# Fitting a nanobody to a HicB-like antitoxin

How does one binder cover both a strand with exposed backbone and a helix whose greasy side chains lie among acidic ones? That was the chemical problem posed by our target, a bacterial protein containing a HicB-like antitoxin domain.

The target sequence: MAKQRKLHVLEYELAVKVNKDPSGGFVAKSLVWKDCYAQGDTIDEVTNEIASVAASLIELYKEEGLTIPLKEKKTSKAIFRIPVYTS

The starting nanobody: QVQLVESGGALVQPGGSLRLSCAASGFTFSRSFMRWYRQAPGKEREWVAGITSRGGYTSYEDSVKGRFTISRDDARNTVYLQMNSLKPEDTAVYYCAKLVFRRGSGAYDYWGQGTQVTVSS

Every structure and binding outcome here was computed, not measured. Residues are numbered sequentially along each chain, without an antibody scheme. Each round made swaps in the current lead and was judged against it, and only a new lead passed its swaps on.

## 1. Y57T and F101Y

Introduced into the binder, Y57T and F101Y compromised predicted affinity. Y57, in CDR2, had rested on target V27, K29 and Y37, while F101, in CDR3, only grazed the helix. The variant could not be placed reliably. Threonine may have been too short to replace the ring, though either swap could have been responsible.

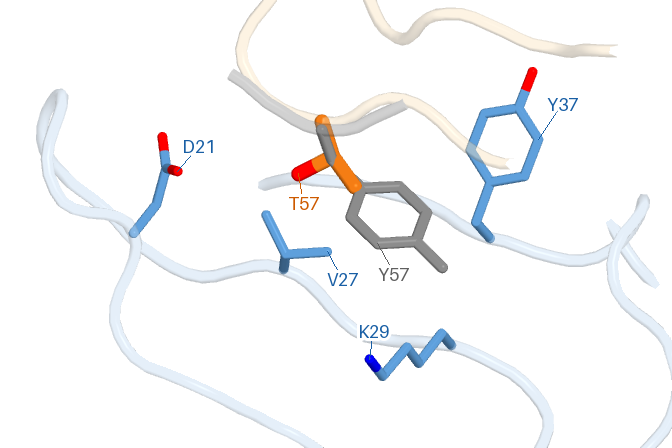
Y57T laid onto the earlier pose, with the old side chain gray, the new one orange and target D21, V27, K29 and Y37 blue. Dashes in these pictures mark polar contacts in a single prediction; the text counts only contacts that most of the models share.

## 2. F33M, R54P and F101L

The F33M, R54P and F101L variant, modelled with the target, was seemingly a stronger binder and became the current lead. In CDR1, M33 lay against target Y37 and A38, where phenylalanine had met A38 and Q39. In CDR2, P54 traded a salt bridge with target D41 for contact with S23, while L101 settled against target E49 and V53. Better packing perhaps outweighed the lost charge pair.

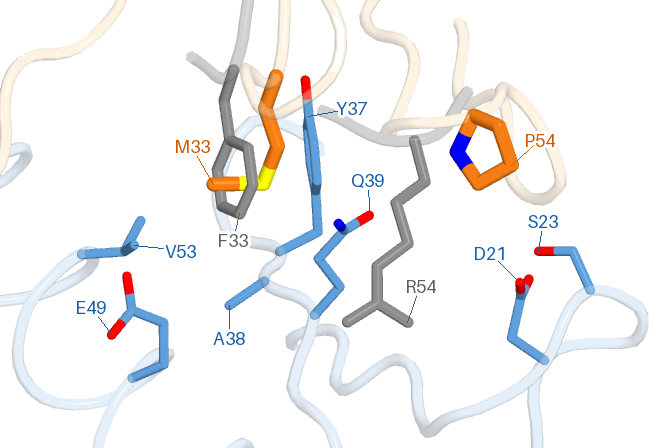
F33M and R54P near target S23, Y37, A38 and Q39.

## 3. M33Q

Under M33Q, the predicted interface became neither stronger nor weaker, so methionine stayed. Glutamine lost contact with target A38 but kept Y37 and hydrogen-bonded to its backbone, apparently an even trade between similarly sized, flexible side chains.

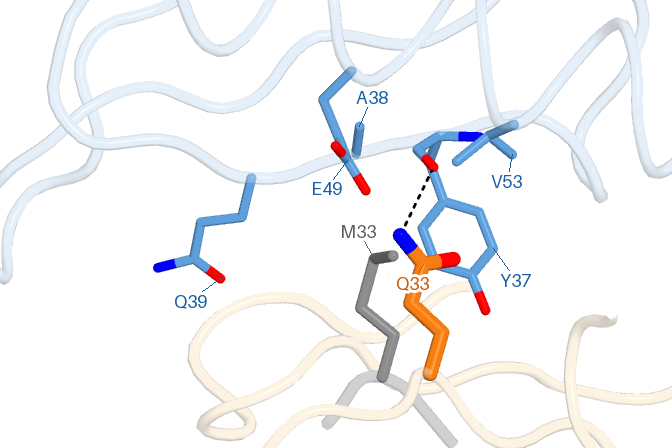
M33Q beside target Y37, A38 and Q39.

## 4. T52H, Y57L and R103K

T52H, Y57L and R103K were expected to lower affinity. Binder T52 had sat against target Y37 and Q39, whereas R103 had hardly reached the helix. No dependable pose emerged, but a bulkier residue at 52 and a lost ring at 57 could both have spoiled the fit of CDR2.

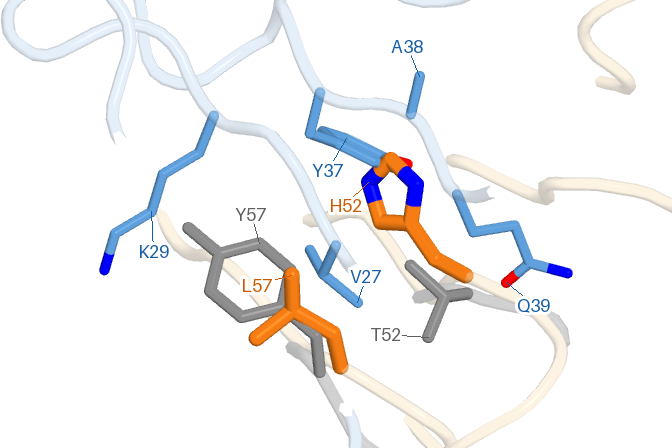
T52H and Y57L laid onto the earlier pose, with target V27, K29, Y37 and Q39.

## 5. L99F

Introduced into CDR3, L99F reduced predicted affinity. Leucine had touched V53, S56 and L57 on the target helix, and phenylalanine kept only V53 and L57. Both side chains are hydrophobic, so shape was the likely issue.

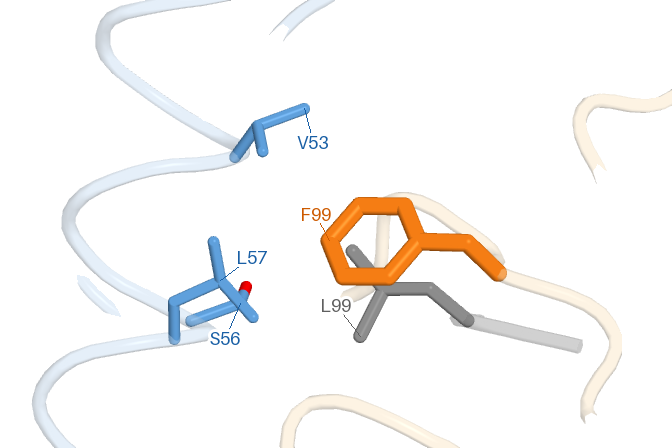
L99F against target V53, S56 and L57.

## 6. M33F

The M33F variant was modelled as a far weaker binder. Methionine had nestled against target Y37 and A38, and restoring the ring left no trustworthy pose. Recall that glutamine was tolerated: in this lead, the position seemed to prefer a slim, flexible chain.

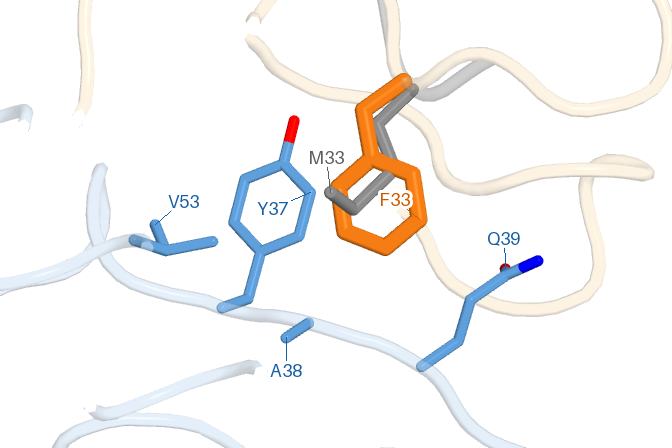
M33F laid onto the earlier pose, with target Y37, A38, Q39 and V53.

## 7. R35V and A107Q

Under R35V and A107Q, the predicted interface became far weaker. Binder R35 had gripped target D35 through a salt bridge and a hydrogen bond to its backbone, while leaning on target Y37. Binder A107 had touched target S56. The new pose was uncertain, but valine's side chain can form neither bond, making it the likelier culprit.

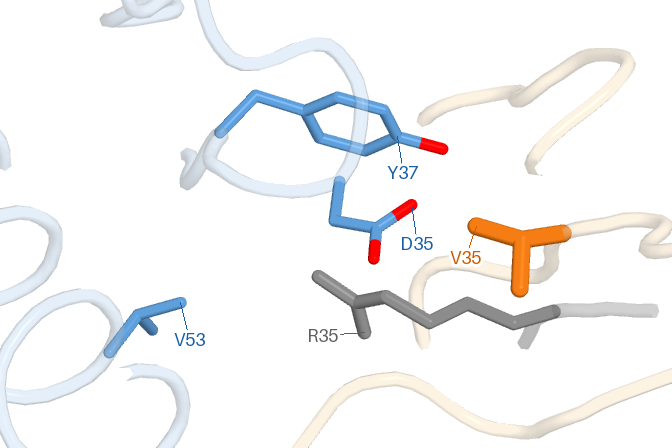
R35V near target D35, Y37 and V53.

## 8. P54R and D109N

P54R and D109N were expected to raise affinity, and both entered the current lead. R54 regained the salt bridge to target D41, hydrogen-bonded to the backbone of target G24 and used its own backbone to bond with target Q39. Binder T52 also recovered its bond to Q39. In CDR3, N109 touched target L60 as aspartate had. Both swaps made the binder more positive, which plausibly suited this acidic surface.

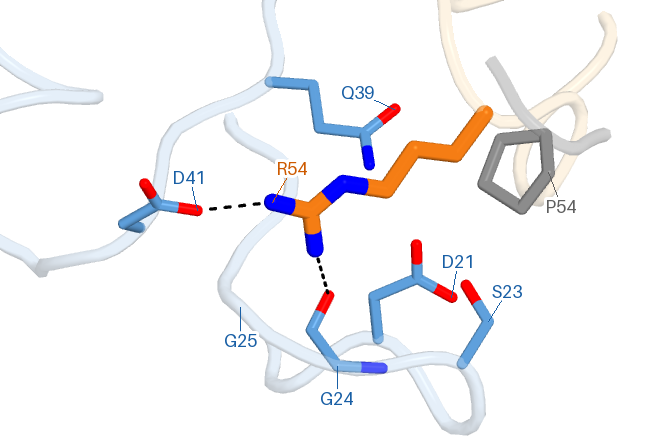
P54R among target S23, G24, Q39 and D41.

## 9. G50M, G56R and Y57K

Introduced together into CDR2, G50M, G56R and Y57K severely compromised predicted affinity. Binder G50 had skimmed target Y37, and G56 target D21. Without a reliable pose, we could only suspect crowding where the glycines had been, or the loss of the binder's Y57 ring.

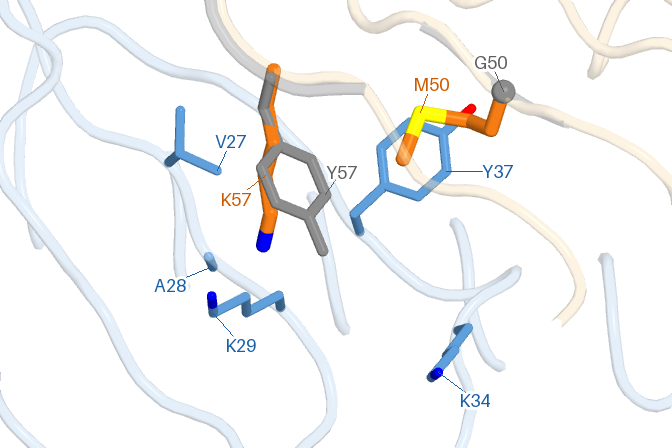
Y57K and G50M laid onto the earlier pose, with target V27, K29, K34 and Y37.

## 10. Y57L, V100L and Y108V

The Y57L, V100L and Y108V variant was, as modelled, a far weaker binder. In CDR3, the V100 backbone had bonded to target S56, and Y108 to target E59. The variant found no convincing pose. Removing two tyrosines probably cost packing on both strands and helix.

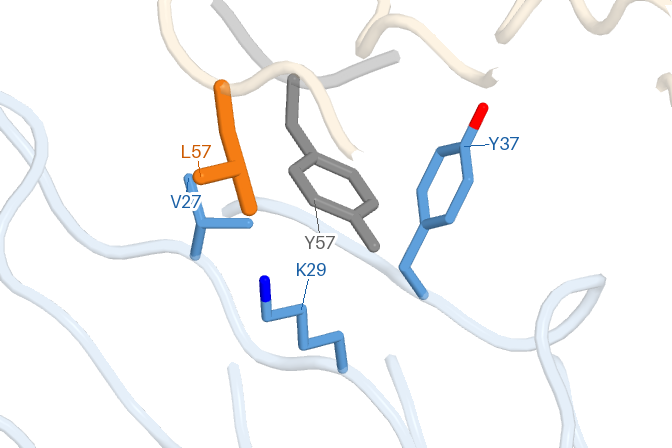
Y57L beside target V27, K29 and Y37.

## 11. R54G and R102E

Under R54G and R102E, the computed interface became weaker. Glycine gave up arginine's links to target G24, Q39 and D41, a plausible cause. Binder position 102 had no lasting contact either way, although turning it negative near an acidic target might also have hurt.

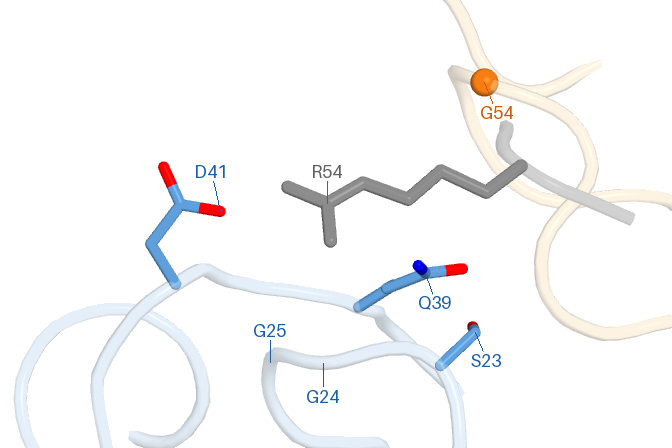
R54G near target G24, Q39 and D41.

## 12. S53W, Y57F and L99F

S53W, Y57F and L99F were expected to lower affinity sharply. Yet W53 gained packing and a backbone hydrogen bond with target Q39, and F57 and F99 kept their predecessors' partners. The contacts did not explain this result.

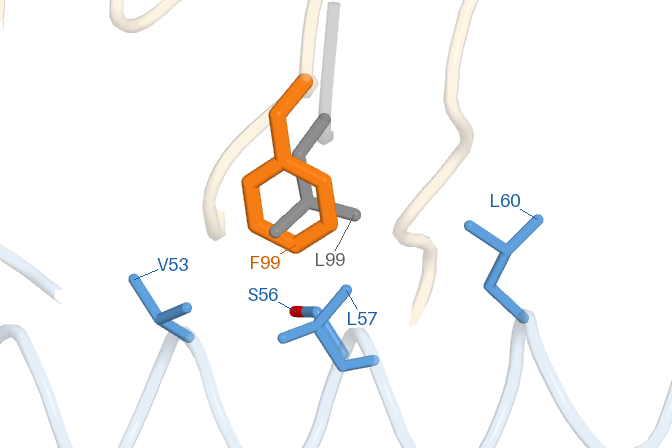
L99F beside target V53, S56, L57 and L60.

## 13. F29S, M33Q and R54G

Introduced into the binder, F29S, M33Q and R54G gave poorer predicted affinity. Position 29, in CDR1, made no stable target contact before or after, and Q33 stayed against target Y37. G54 again let go of target G24, Q39 and D41, the most visible loss, though F29S might have disturbed its own loop.

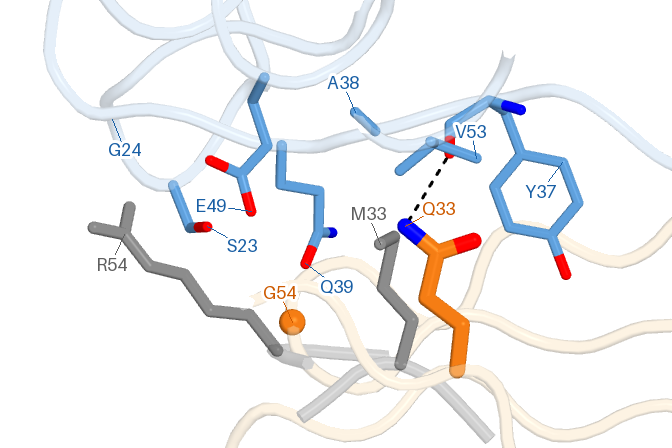
R54G and M33Q with target G24, Y37, A38 and Q39.

## 14. S53L, L101H and Y108H

The S53L, L101H and Y108H variant, modelled in the complex, seemed a weaker binder. L53 gained packing against target Q39, but H101 shifted from target V53 to S52, and H108 lost tyrosine's hold on target E59. A looser grip on the helix was a reasonable reading.

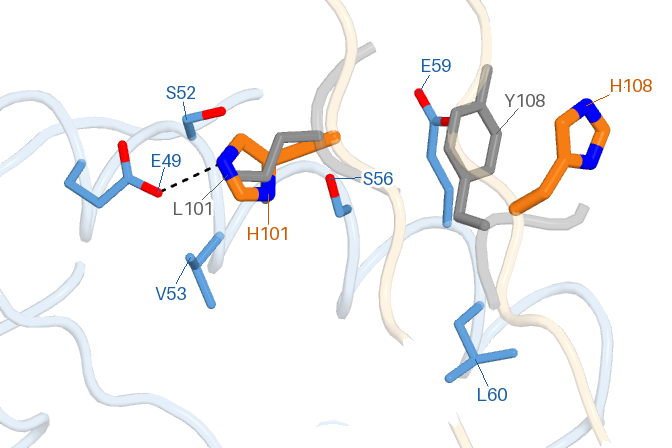
L101H and Y108H along target S52, V53, S56 and E59.

## 15. G56P, L99V and L101G

Under G56P, L99V and L101G, the predicted interface weakened. P56 lost glycine's glancing contact with target D21. V99 reached only target L57, and G101 merely brushed the helix. Neither shortened residue covered target V53 as leucine had, suggesting a loss of hydrophobic burial.

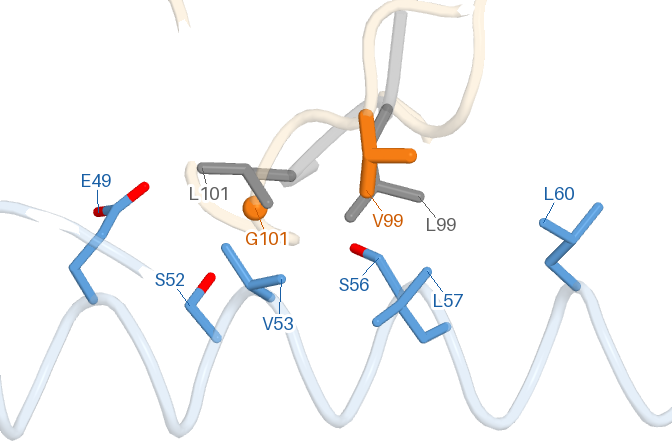
L99V and L101G facing target E49, V53, S56 and L57.

## 16. A107R

A107R was expected to raise affinity, and it joined the current lead. Alanine had grazed target E63, and arginine found no consistent partner, so direct contact did not explain the gain. Elsewhere, binder framework residue R45 formed a salt bridge with target E64. Extra positive charge may have helped at a distance, near this acidic end of the helix.

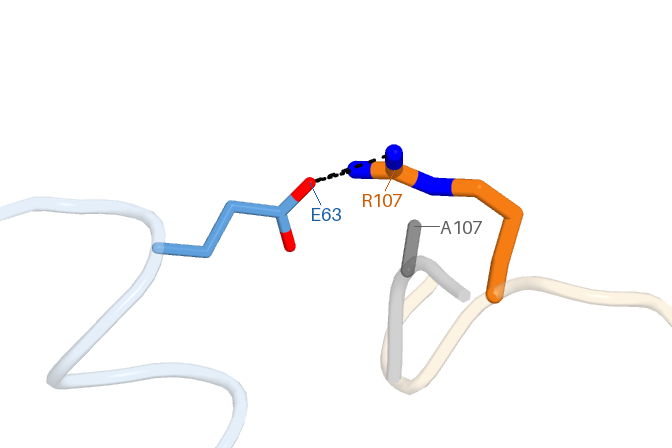
A107R near target E63.

## 17. L99F

Introduced into this newer lead, L99F greatly compromised predicted affinity. The ring kept target L57 but left V53 and S56 for L60. The backbone bond to target S56 passed from binder V100 to L101, and the framework lost its contacts with target E64 and L66. One oversized side chain had apparently shifted the wider interface.

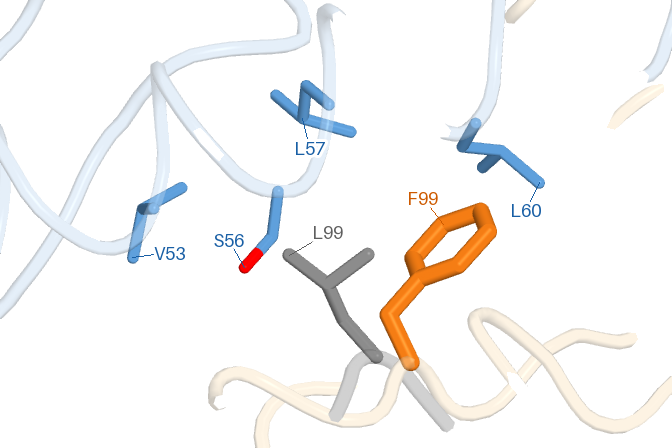
L99F among target V53, S56, L57 and L60.

## 18. M34D and Y57S

The M34D and Y57S variant was modelled as a far weaker binder. D34 lost methionine's backbone hydrogen bond to target Y37, and S57 scarcely reached target V27 and Q39. Position 34 usually points into a nanobody's core, so a charge there may have distorted CDR1, compounding the loss of the ring.

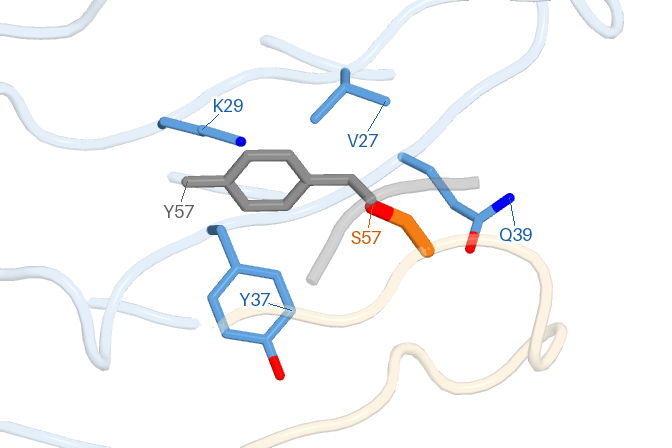
Y57S beside target V27, K29, Y37 and Q39.

## What this target wanted

The best design was the lead from round 16, predicted to bind far better than the start. It carried F33M, F101L, A107R and D109N, with arginine restored at 54.

Its sequence: QVQLVESGGALVQPGGSLRLSCAASGFTFSRSMMRWYRQAPGKEREWVAGITSRGGYTSYEDSVKGRFTISRDDARNTVYLQMNSLKPEDTAVYYCAKLVLRRGSGRYNYWGQGTQVTVSS

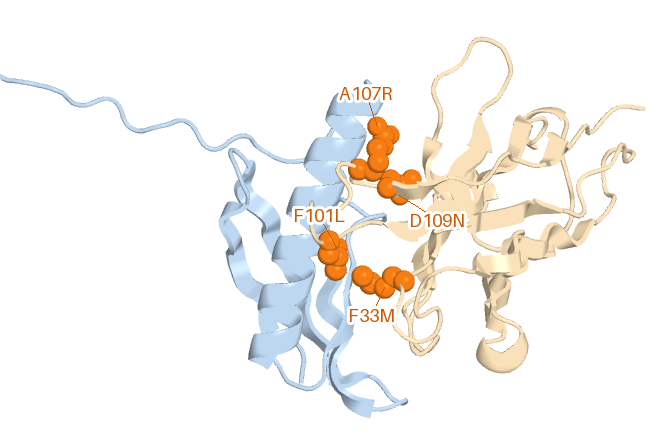
The final complex, with the target pale blue, the binder pale orange and side chains that differ from the start as orange spheres.

Along the target's strands, the predictions favored a slim, flexible residue at binder position 33, tyrosine at 57, and arginines at 35 and 54 to pair with target D35 and D41. Support for those last three came only from combined swaps. The backbones of binder M34 and I51 also held target Y37.

On the helix, they favored leucines at binder positions 99 and 101 over target V53, with Y108 against target E59 and a more positive CDR3 nearby, through R107 and possibly N109.

They argued most directly against phenylalanine at 33 or 99. Less directly, they warned against shrinking the two leucines, removing the ring at 57 or giving up either arginine's salt bridge to the strands.